A surface that sets arginines and lysines beside exposed tyrosines poses two chemical problems at once: a binder must accommodate flexible, well-hydrated positive charges while covering the flat faces of aromatic rings. The target here, vertebrate cytochrome c oxidase subunit 6B2, offers such a site. All the structures are generated by modelling, and the effects on binding are predicted from them rather than measured.

Target sequence: MLDVEAQEPPKGKWSTPPFDPRFPSQNQIRNCYQNFLDYHRCLKTRTRRGKSTQPCEYYFRVYHSLCPISWVESWNEQIKNGIFAGKI

Starting minibinder, 94 residues: SALEEWLAEMLGYNKEIAEDAEEFVEEYKNGEVEDEEEKEDLLDMLGMLESTLSFAENEVIKAKKVKSKDLKKEAKDILKRLKKLIKEREKMAQ

Computed backbone of the complex, before any changes:
Amino acid sequence: MLDVEAQEPPKGKWSTPPFDPRFPSQNQIRNCYQNFLDYHRCLKTRTRRGKSTQPCEYYFRVYHSLCPISWVESWNEQIKNGIFAGKI
Amino acid sequence: SALEEWLAEMLGYNKEIAEDAEEFVEEYKNGEVEDEEEKEDLLDMLGMLESTLSFAENEVIKAKKVKSKDLKKEAKDILKRLKKLIKEREKMAQ
Repeated sequence: MLDVEAQEPPKGKWSTPPFDPRFPSQNQIRNCYQNFLDYHRCLKTRTRRGKSTQPCEYYFRVYHSLCPISWVESWNEQIKNGIFAGKI
Repeated sequence: SALEEWLAEMLGYNKEIAEDAEEFVEEYKNGEVEDEEEKEDLLDMLGMLESTLSFAENEVIKAKKVKSKDLKKEAKDILKRLKKLIKEREKMAQ
């Protein structure tokens, strides 16, 4: 379980995940996954429009705060191998 | 302060996302979105805004703790713009 009681983060490094009514407190696995998807969709759409991907950092910080690292590593490997199931 | 620096950074990210989404919606309304792949990209972009909306709601709350009137106003403005964009997505789904 992620420790969301952390103090205000150091400058620019990470953020406490905001409340999202789609994912009440007992559904943080789905919250983690949604932010992982949104990060990659942000990268795709920003890149295709010739925009900086810097704003996608917000999603990155959120899902790294919510998701176990082993899940992130597995999902990243699936993307690399072309077998990731989520719509990106 | 550290909170004001964080807030300025995060609002900047949200603003850039909202501005691009507003530009893309205007392109769509002007008949400039040329094919199905481009329409899908617009829908994907607008779909991400549910998460961005949650971020913006959090920033309005955090902005209550800072003295900067500009940051408070910017947080509220960005939230309003995102709500309008989500309504545009709903129209496109009809």

The binder meets the target with two helices. On the first, E16, D20, E23 and E27 face the target's R46, R49 and K51, while M10, Y13 and N14 gather around target Y58. The second brings more carboxylates and lays M48, S51, T52 and F55 along target Y59. Each variant is built on and compared with the reference, the best design so far, which is initially this one.

## Variant 1: S51->L

With S51->L, the design is expected to be a much weaker binder. The binder's serine hydrogen-bonds to target R22 and D38 and rests against target Y59. Leucine has no hydroxyl and needs more room, either of which could matter among these polar neighbours. The variant cannot be placed reliably on the target, so this is an inference from the old contacts.

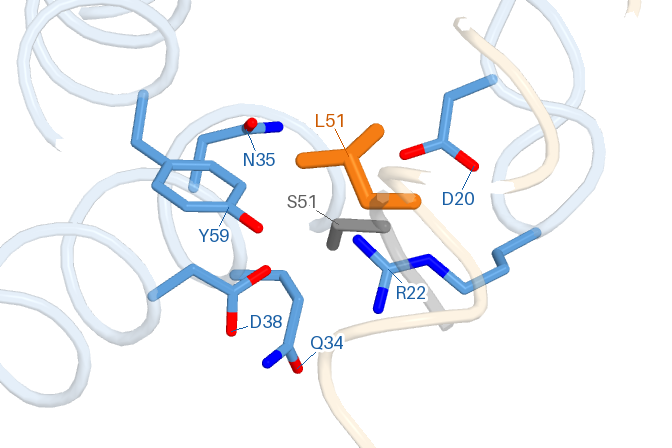
S51->L among target R22, D38 and Y59, with the old side chain gray, the new one orange and target residues blue. Throughout, dashed lines are the polar contacts of just the one model drawn; a bond that most other predictions lack is treated as absent in the text.

## Variant 2: E16->K/S51->E/E59->D

The combination E16->K/S51->E/E59->D is strongly disfavored by the calculation. No dependable complex emerges. In the reference, binder E16 pairs with target R46, binder S51 bonds to target D38, and binder E59 bonds to target Y58. The first two changes would each bring like charges together, although this variant cannot apportion the blame.

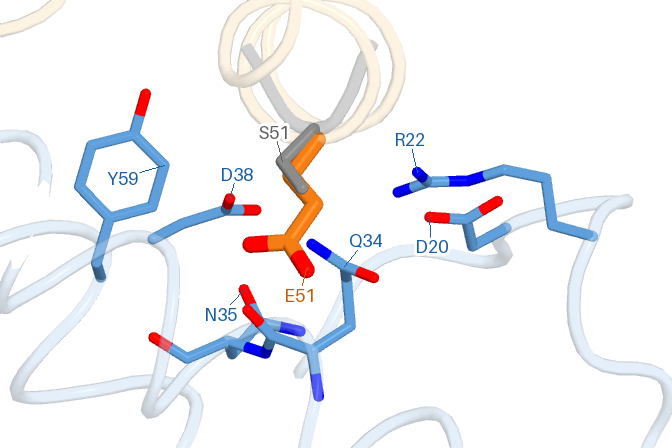
S51->E laid onto the earlier design's pose, near target D20, R22 and D38.

## Variant 3: E16->K

On its own, E16->K is expected to give a far weaker binder. The glutamate, on the first helix, forms a salt bridge and a backbone hydrogen bond with target R46 and touches target P55. With lysine, the binding arrangement becomes uncertain, plausibly because attraction to the arginine turns into repulsion. This change alone could account for the previous result.

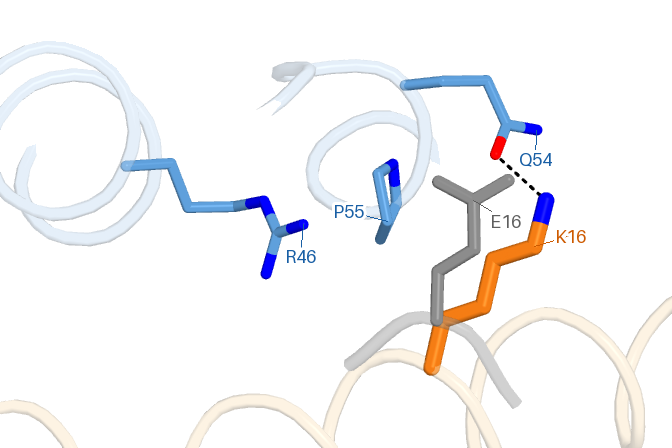
E16->K beside target R46, Q54 and P55.

## Variant 4: M45->Y/E59->Y

The calculation disfavors M45->Y/E59->Y. Where binder M45 touches target T45, tyrosine also reaches target C42 and R46. At binder position 59, the new ring lies against target Y58 but lacks the glutamate's hydrogen bond. Elsewhere, binder E50 gains a salt bridge to target R22, while binder D44 loses one to target K44. Wider coverage apparently does not repay the losses, and the two changes cannot be judged separately.

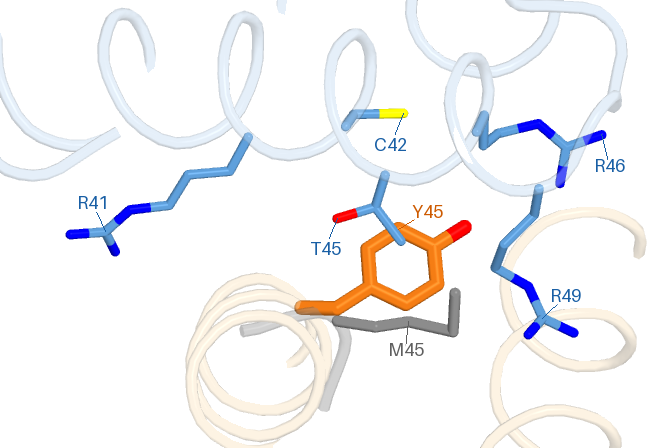
M45->Y with target C42, T45 and R46.

## Variant 5: E59->D

E59->D leaves predicted binding essentially unchanged, and the reference keeps its glutamate. Aspartate, one carbon shorter, still hydrogen-bonds to target Y58 but no longer lies against it. Other contacts are traded: binder M10 meets target R61, for example, while binder D44 lets go of target K87. The length of this acid seems to matter little.

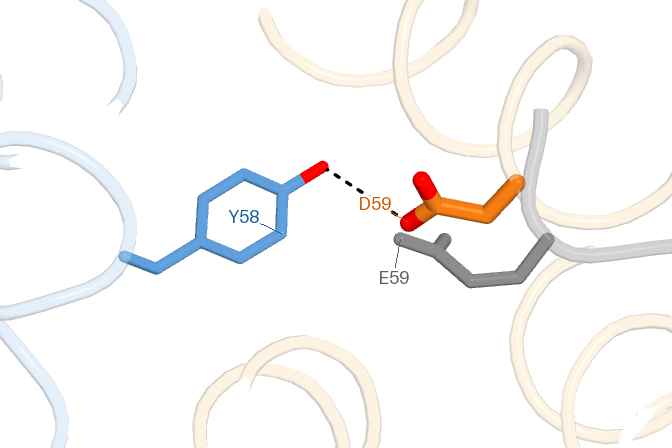
E59->D next to target Y58.

## Variant 6: M45->F

The M45->F variant is expected to be a stronger binder and becomes the reference. Phenylalanine sits against target T45, just as methionine does. A rigid ring may fill that space better and give up less freedom on binding, but the contacts do not explain the gain, and a few polar ones even disappear. Since a ring suits this position, variant 4 may suffer from the extra hydroxyl or from its other change.

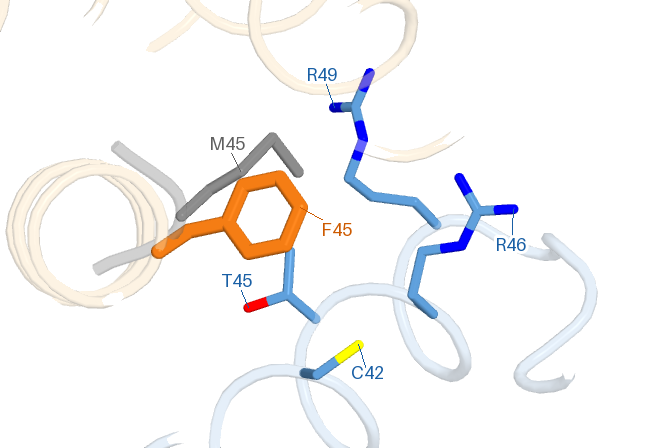
M45->F among target C42, T45, R46 and R49.

## Variant 7: E38->S/M48->I/T52->P

Together, E38->S/M48->I/T52->P are favored by the calculation, and all three are carried forward. Binder I48 keeps methionine's contacts with target D38, C42 and Y59, adding target R41 and a backbone hydrogen bond to target Y59. Binder P52 exchanges threonine's hydrogen bond for packing against target Y58 and Y59. Binder position 38 gives up only a glancing contact with target R48.

The binder's unchanged S51 also switches hydrogen-bond partners, from target R22 and D38 to target N35 and Y58. Proline often strains a helix, but its ring pairs well with aromatic faces, which may compensate here. No single change can be credited.

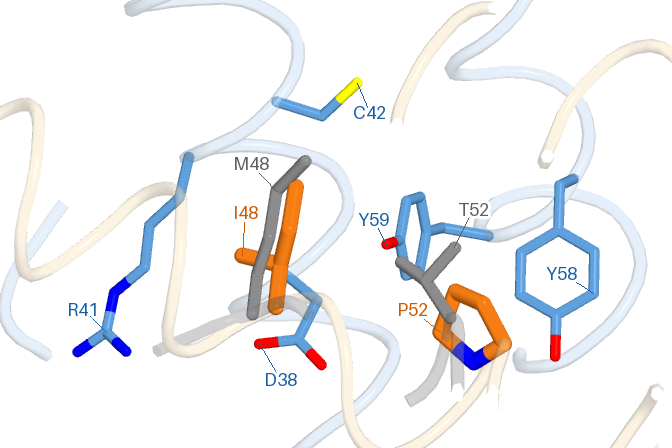
M48->I/T52->P with target D38, R41, C42, Y58 and Y59.

## Variant 8: S51->L

Made on the new reference, S51->L is heavily disfavored. Leucine touches target Y59 but cannot reproduce the serine's hydrogen bonds to target N35 and Y58. The binder shifts, and its first helix loses contacts with target E57, Y58 and R61. Extra bulk at this one position seems to disturb the seating of both helices.

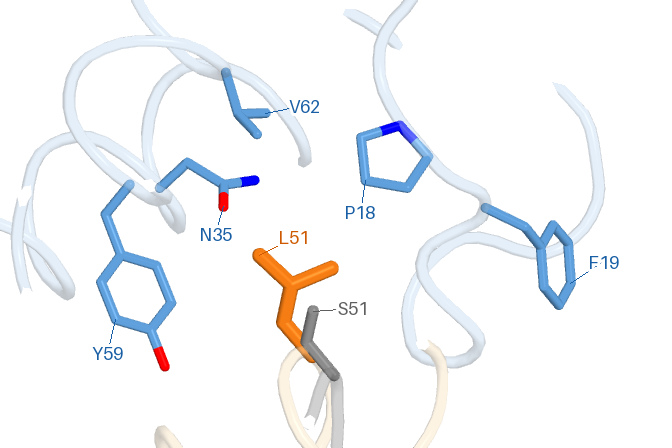
S51->L near target N35, Y59 and V62, with the old binder laid onto the new pose.

## Variant 9: Y13->I/I17->L/E27->D

A much weaker binder is expected from Y13->I/I17->L/E27->D. Binder Y13 spreads across target Q54, P55, E57 and Y58, whereas isoleucine reaches only P55. Binder L17 keeps its predecessor's partners, and binder D27 still pairs with target R49. Losing the broad ring is therefore the likeliest cause, though it is not tested alone.

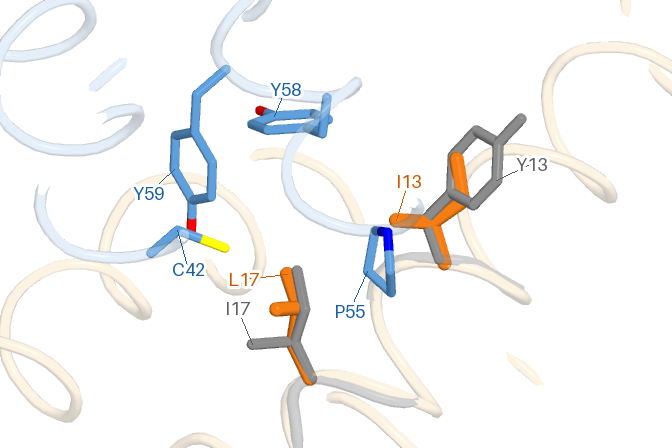
Y13->I/I17->L near target P55, Y58 and Y59, with the old binder laid onto the new pose.

## Variant 10: Y13->L/I48->L

The pair Y13->L/I48->L is expected to make a weaker binder. Binder L13 holds on to target E57 and Y58 but misses Q54 and P55, again covering only part of the tyrosine's footprint. Binder L48 retains the backbone hydrogen bond to target Y59 without packing against that residue. Salt bridges to target R48 and K51 also vanish, so the cost may be spread across the interface.

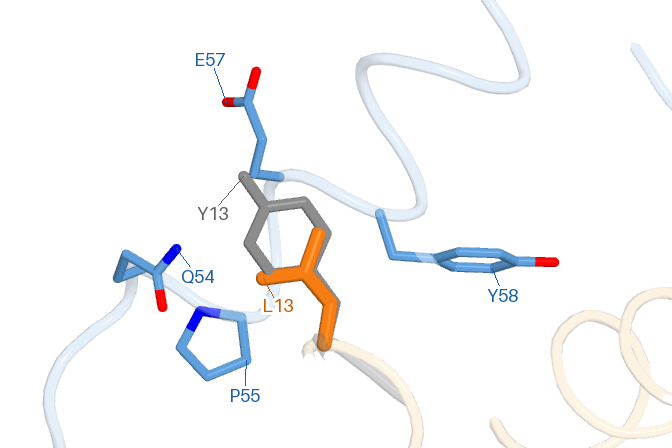
Y13->L beside target Q54, P55, E57 and Y58, with the old binder laid onto the new pose.

## Variant 11: P52->Q/F55->M

The calculation strongly disfavors P52->Q/F55->M. Glutamine still meets both target tyrosines, but methionine only grazes target Y58, where phenylalanine makes steady contact. Binder S51 leaves target N35 and Y58 and returns to target D38. That reversal suggests that proline helps position the serine, although removing the aromatic ring could matter as much.

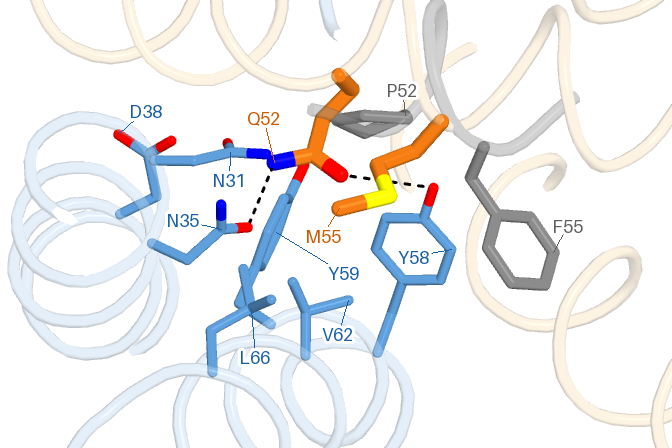
P52->Q/F55->M near target Y58, Y59 and V62, with the old binder laid onto the new pose.

## Variant 12: E27->R/E37->D/I48->L

With E27->R/E37->D/I48->L, predicted binding is far weaker. There is no trustworthy structure to inspect, but in the reference binder E27 and E37 pair with target R49 and R48, respectively. Arginine reverses the first charge and aspartate shortens the reach of the second. Leucine may also fit less well against target Y59, as in variant 10.

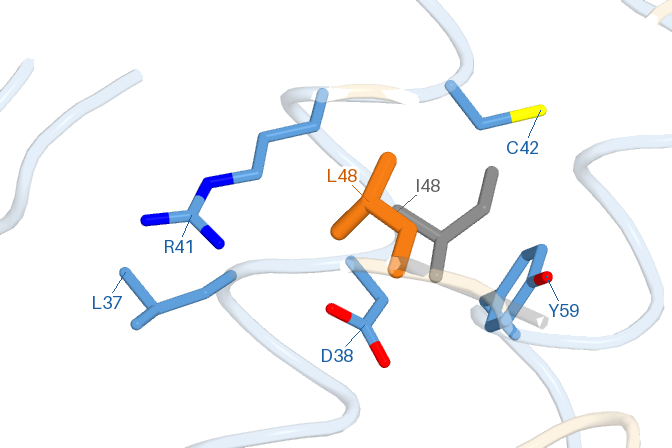
I48->L laid onto the earlier design's pose, among target D38, R41, C42 and Y59.

## Variant 13: D20->S/F45->V/I48->Y

D20->S/F45->V/I48->Y is disfavored by a wide margin. Its placement is uncertain, leaving only the old contacts as clues. Binder D20 forms salt bridges with target R46, R49 and K51, which neutral serine cannot do. Valine offers target T45 less surface, and tyrosine may crowd the space between target C42 and Y59. Any of these could contribute.

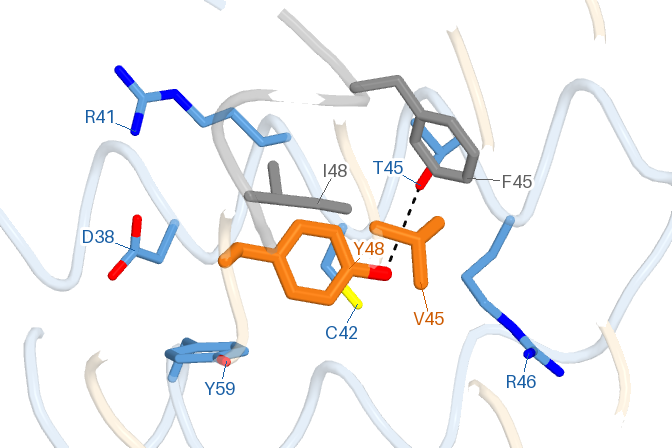
F45->V/I48->Y with target C42, T45, R46 and Y59.

## Variant 14: N14->K/E27->R/D44->N

The design carrying N14->K/E27->R/D44->N is expected to be a much weaker binder. Binder K14 still contacts target Y58, but binder R27 places a positive charge close to target R49, and binder N44 loses the salt bridge to target K87. The binder also moves on the target. Each change makes it more positive, which probably suits this basic surface poorly.

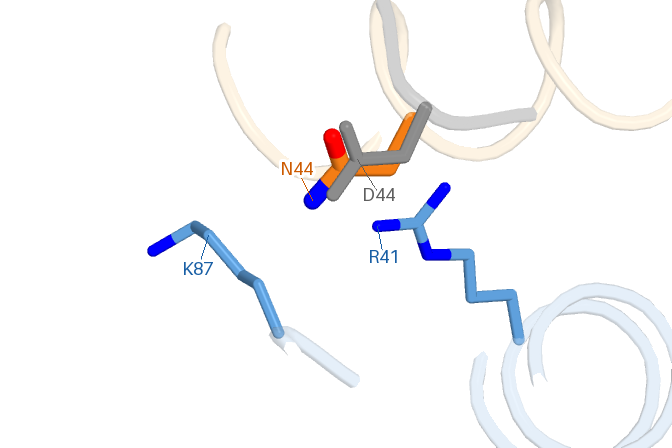
D44->N near target R41 and K87, with the old binder laid onto the new pose.

## Variant 15: N14->F/M92->I

The calculation favors N14->F/M92->I, which becomes the reference. Binder F14 meets target Y58, as asparagine does, but offers it an aromatic surface, and binder Y13 gives up its own contact there. Binder F45 gains contact with target R46, and binder F55 with target P18. Position 92, on the binder's third helix, has no lasting target contact before or after. F14 is thus the more plausible contributor, though an indirect effect of I92 remains possible.

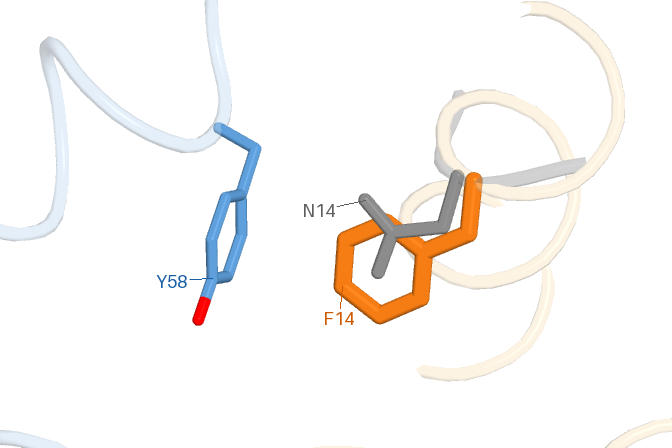
N14->F beside target Y58, with the old binder laid onto the new pose.

## Variant 16: Y13->F/E19->S/S51->L

Y13->F/E19->S/S51->L is expected to yield a weaker binder. Binder F13 preserves the contacts with target Q54 and P55, and binder position 19 stays clear of the target. Binder L51 lies against target Y58, Y59 and V62 but forfeits the serine's hydrogen bonds, while binder E9 loses its salt bridge to target R61. Variants 1 and 8 make leucine the leading suspect.

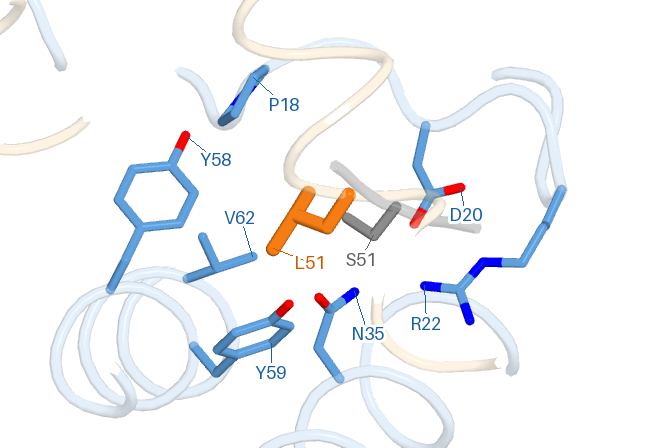
S51->L among target N35, Y58, Y59 and V62.

## What the predictions favor

The best design is variant 15, expected to be a much stronger binder than the start. It carries N14->F/E38->S/M45->F/M48->I/T52->P/M92->I.

Final sequence: SALEEWLAEMLGYFKEIAEDAEEFVEEYKNGEVEDEESKEDLLDFLGILESPLSFAENEVIKAKKVKSKDLKKEAKDILKRLKKLIKEREKIAQ

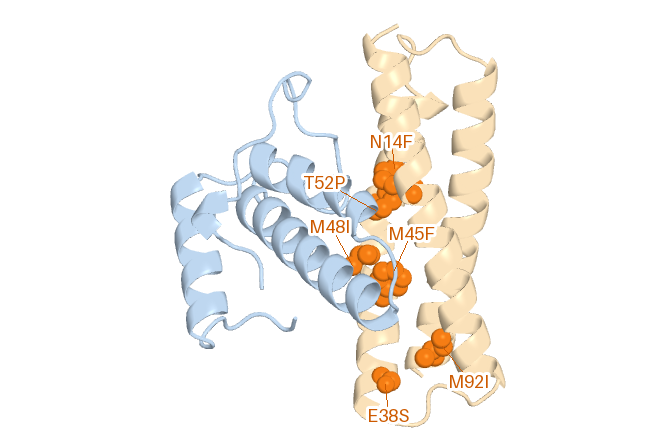
The final complex, with the target pale blue, the binder pale orange and side chains that differ from the start as orange spheres.

Around the target's P55, Y58 and Y59, the predictions favor rings and closely fitted nonpolar side chains: aromatics at binder positions 13, 14 and 55, isoleucine at 48 and proline at 52. These preferences come from combined changes, whereas phenylalanine at binder position 45, over target T45, is supported on its own. Within this patch, binder position 51 is best left as a small, hydrogen-bonding serine.

Along the target's basic stretch, they favor acids: binder E16, D20 and E27 facing target R46 and R49, and probably binder E37 and D44 facing target R48 and K87. They argue against putting positive charges at binder positions 16 and 27, replacing the rings at 13 and 55 with aliphatic chains, and adding bulk at 51.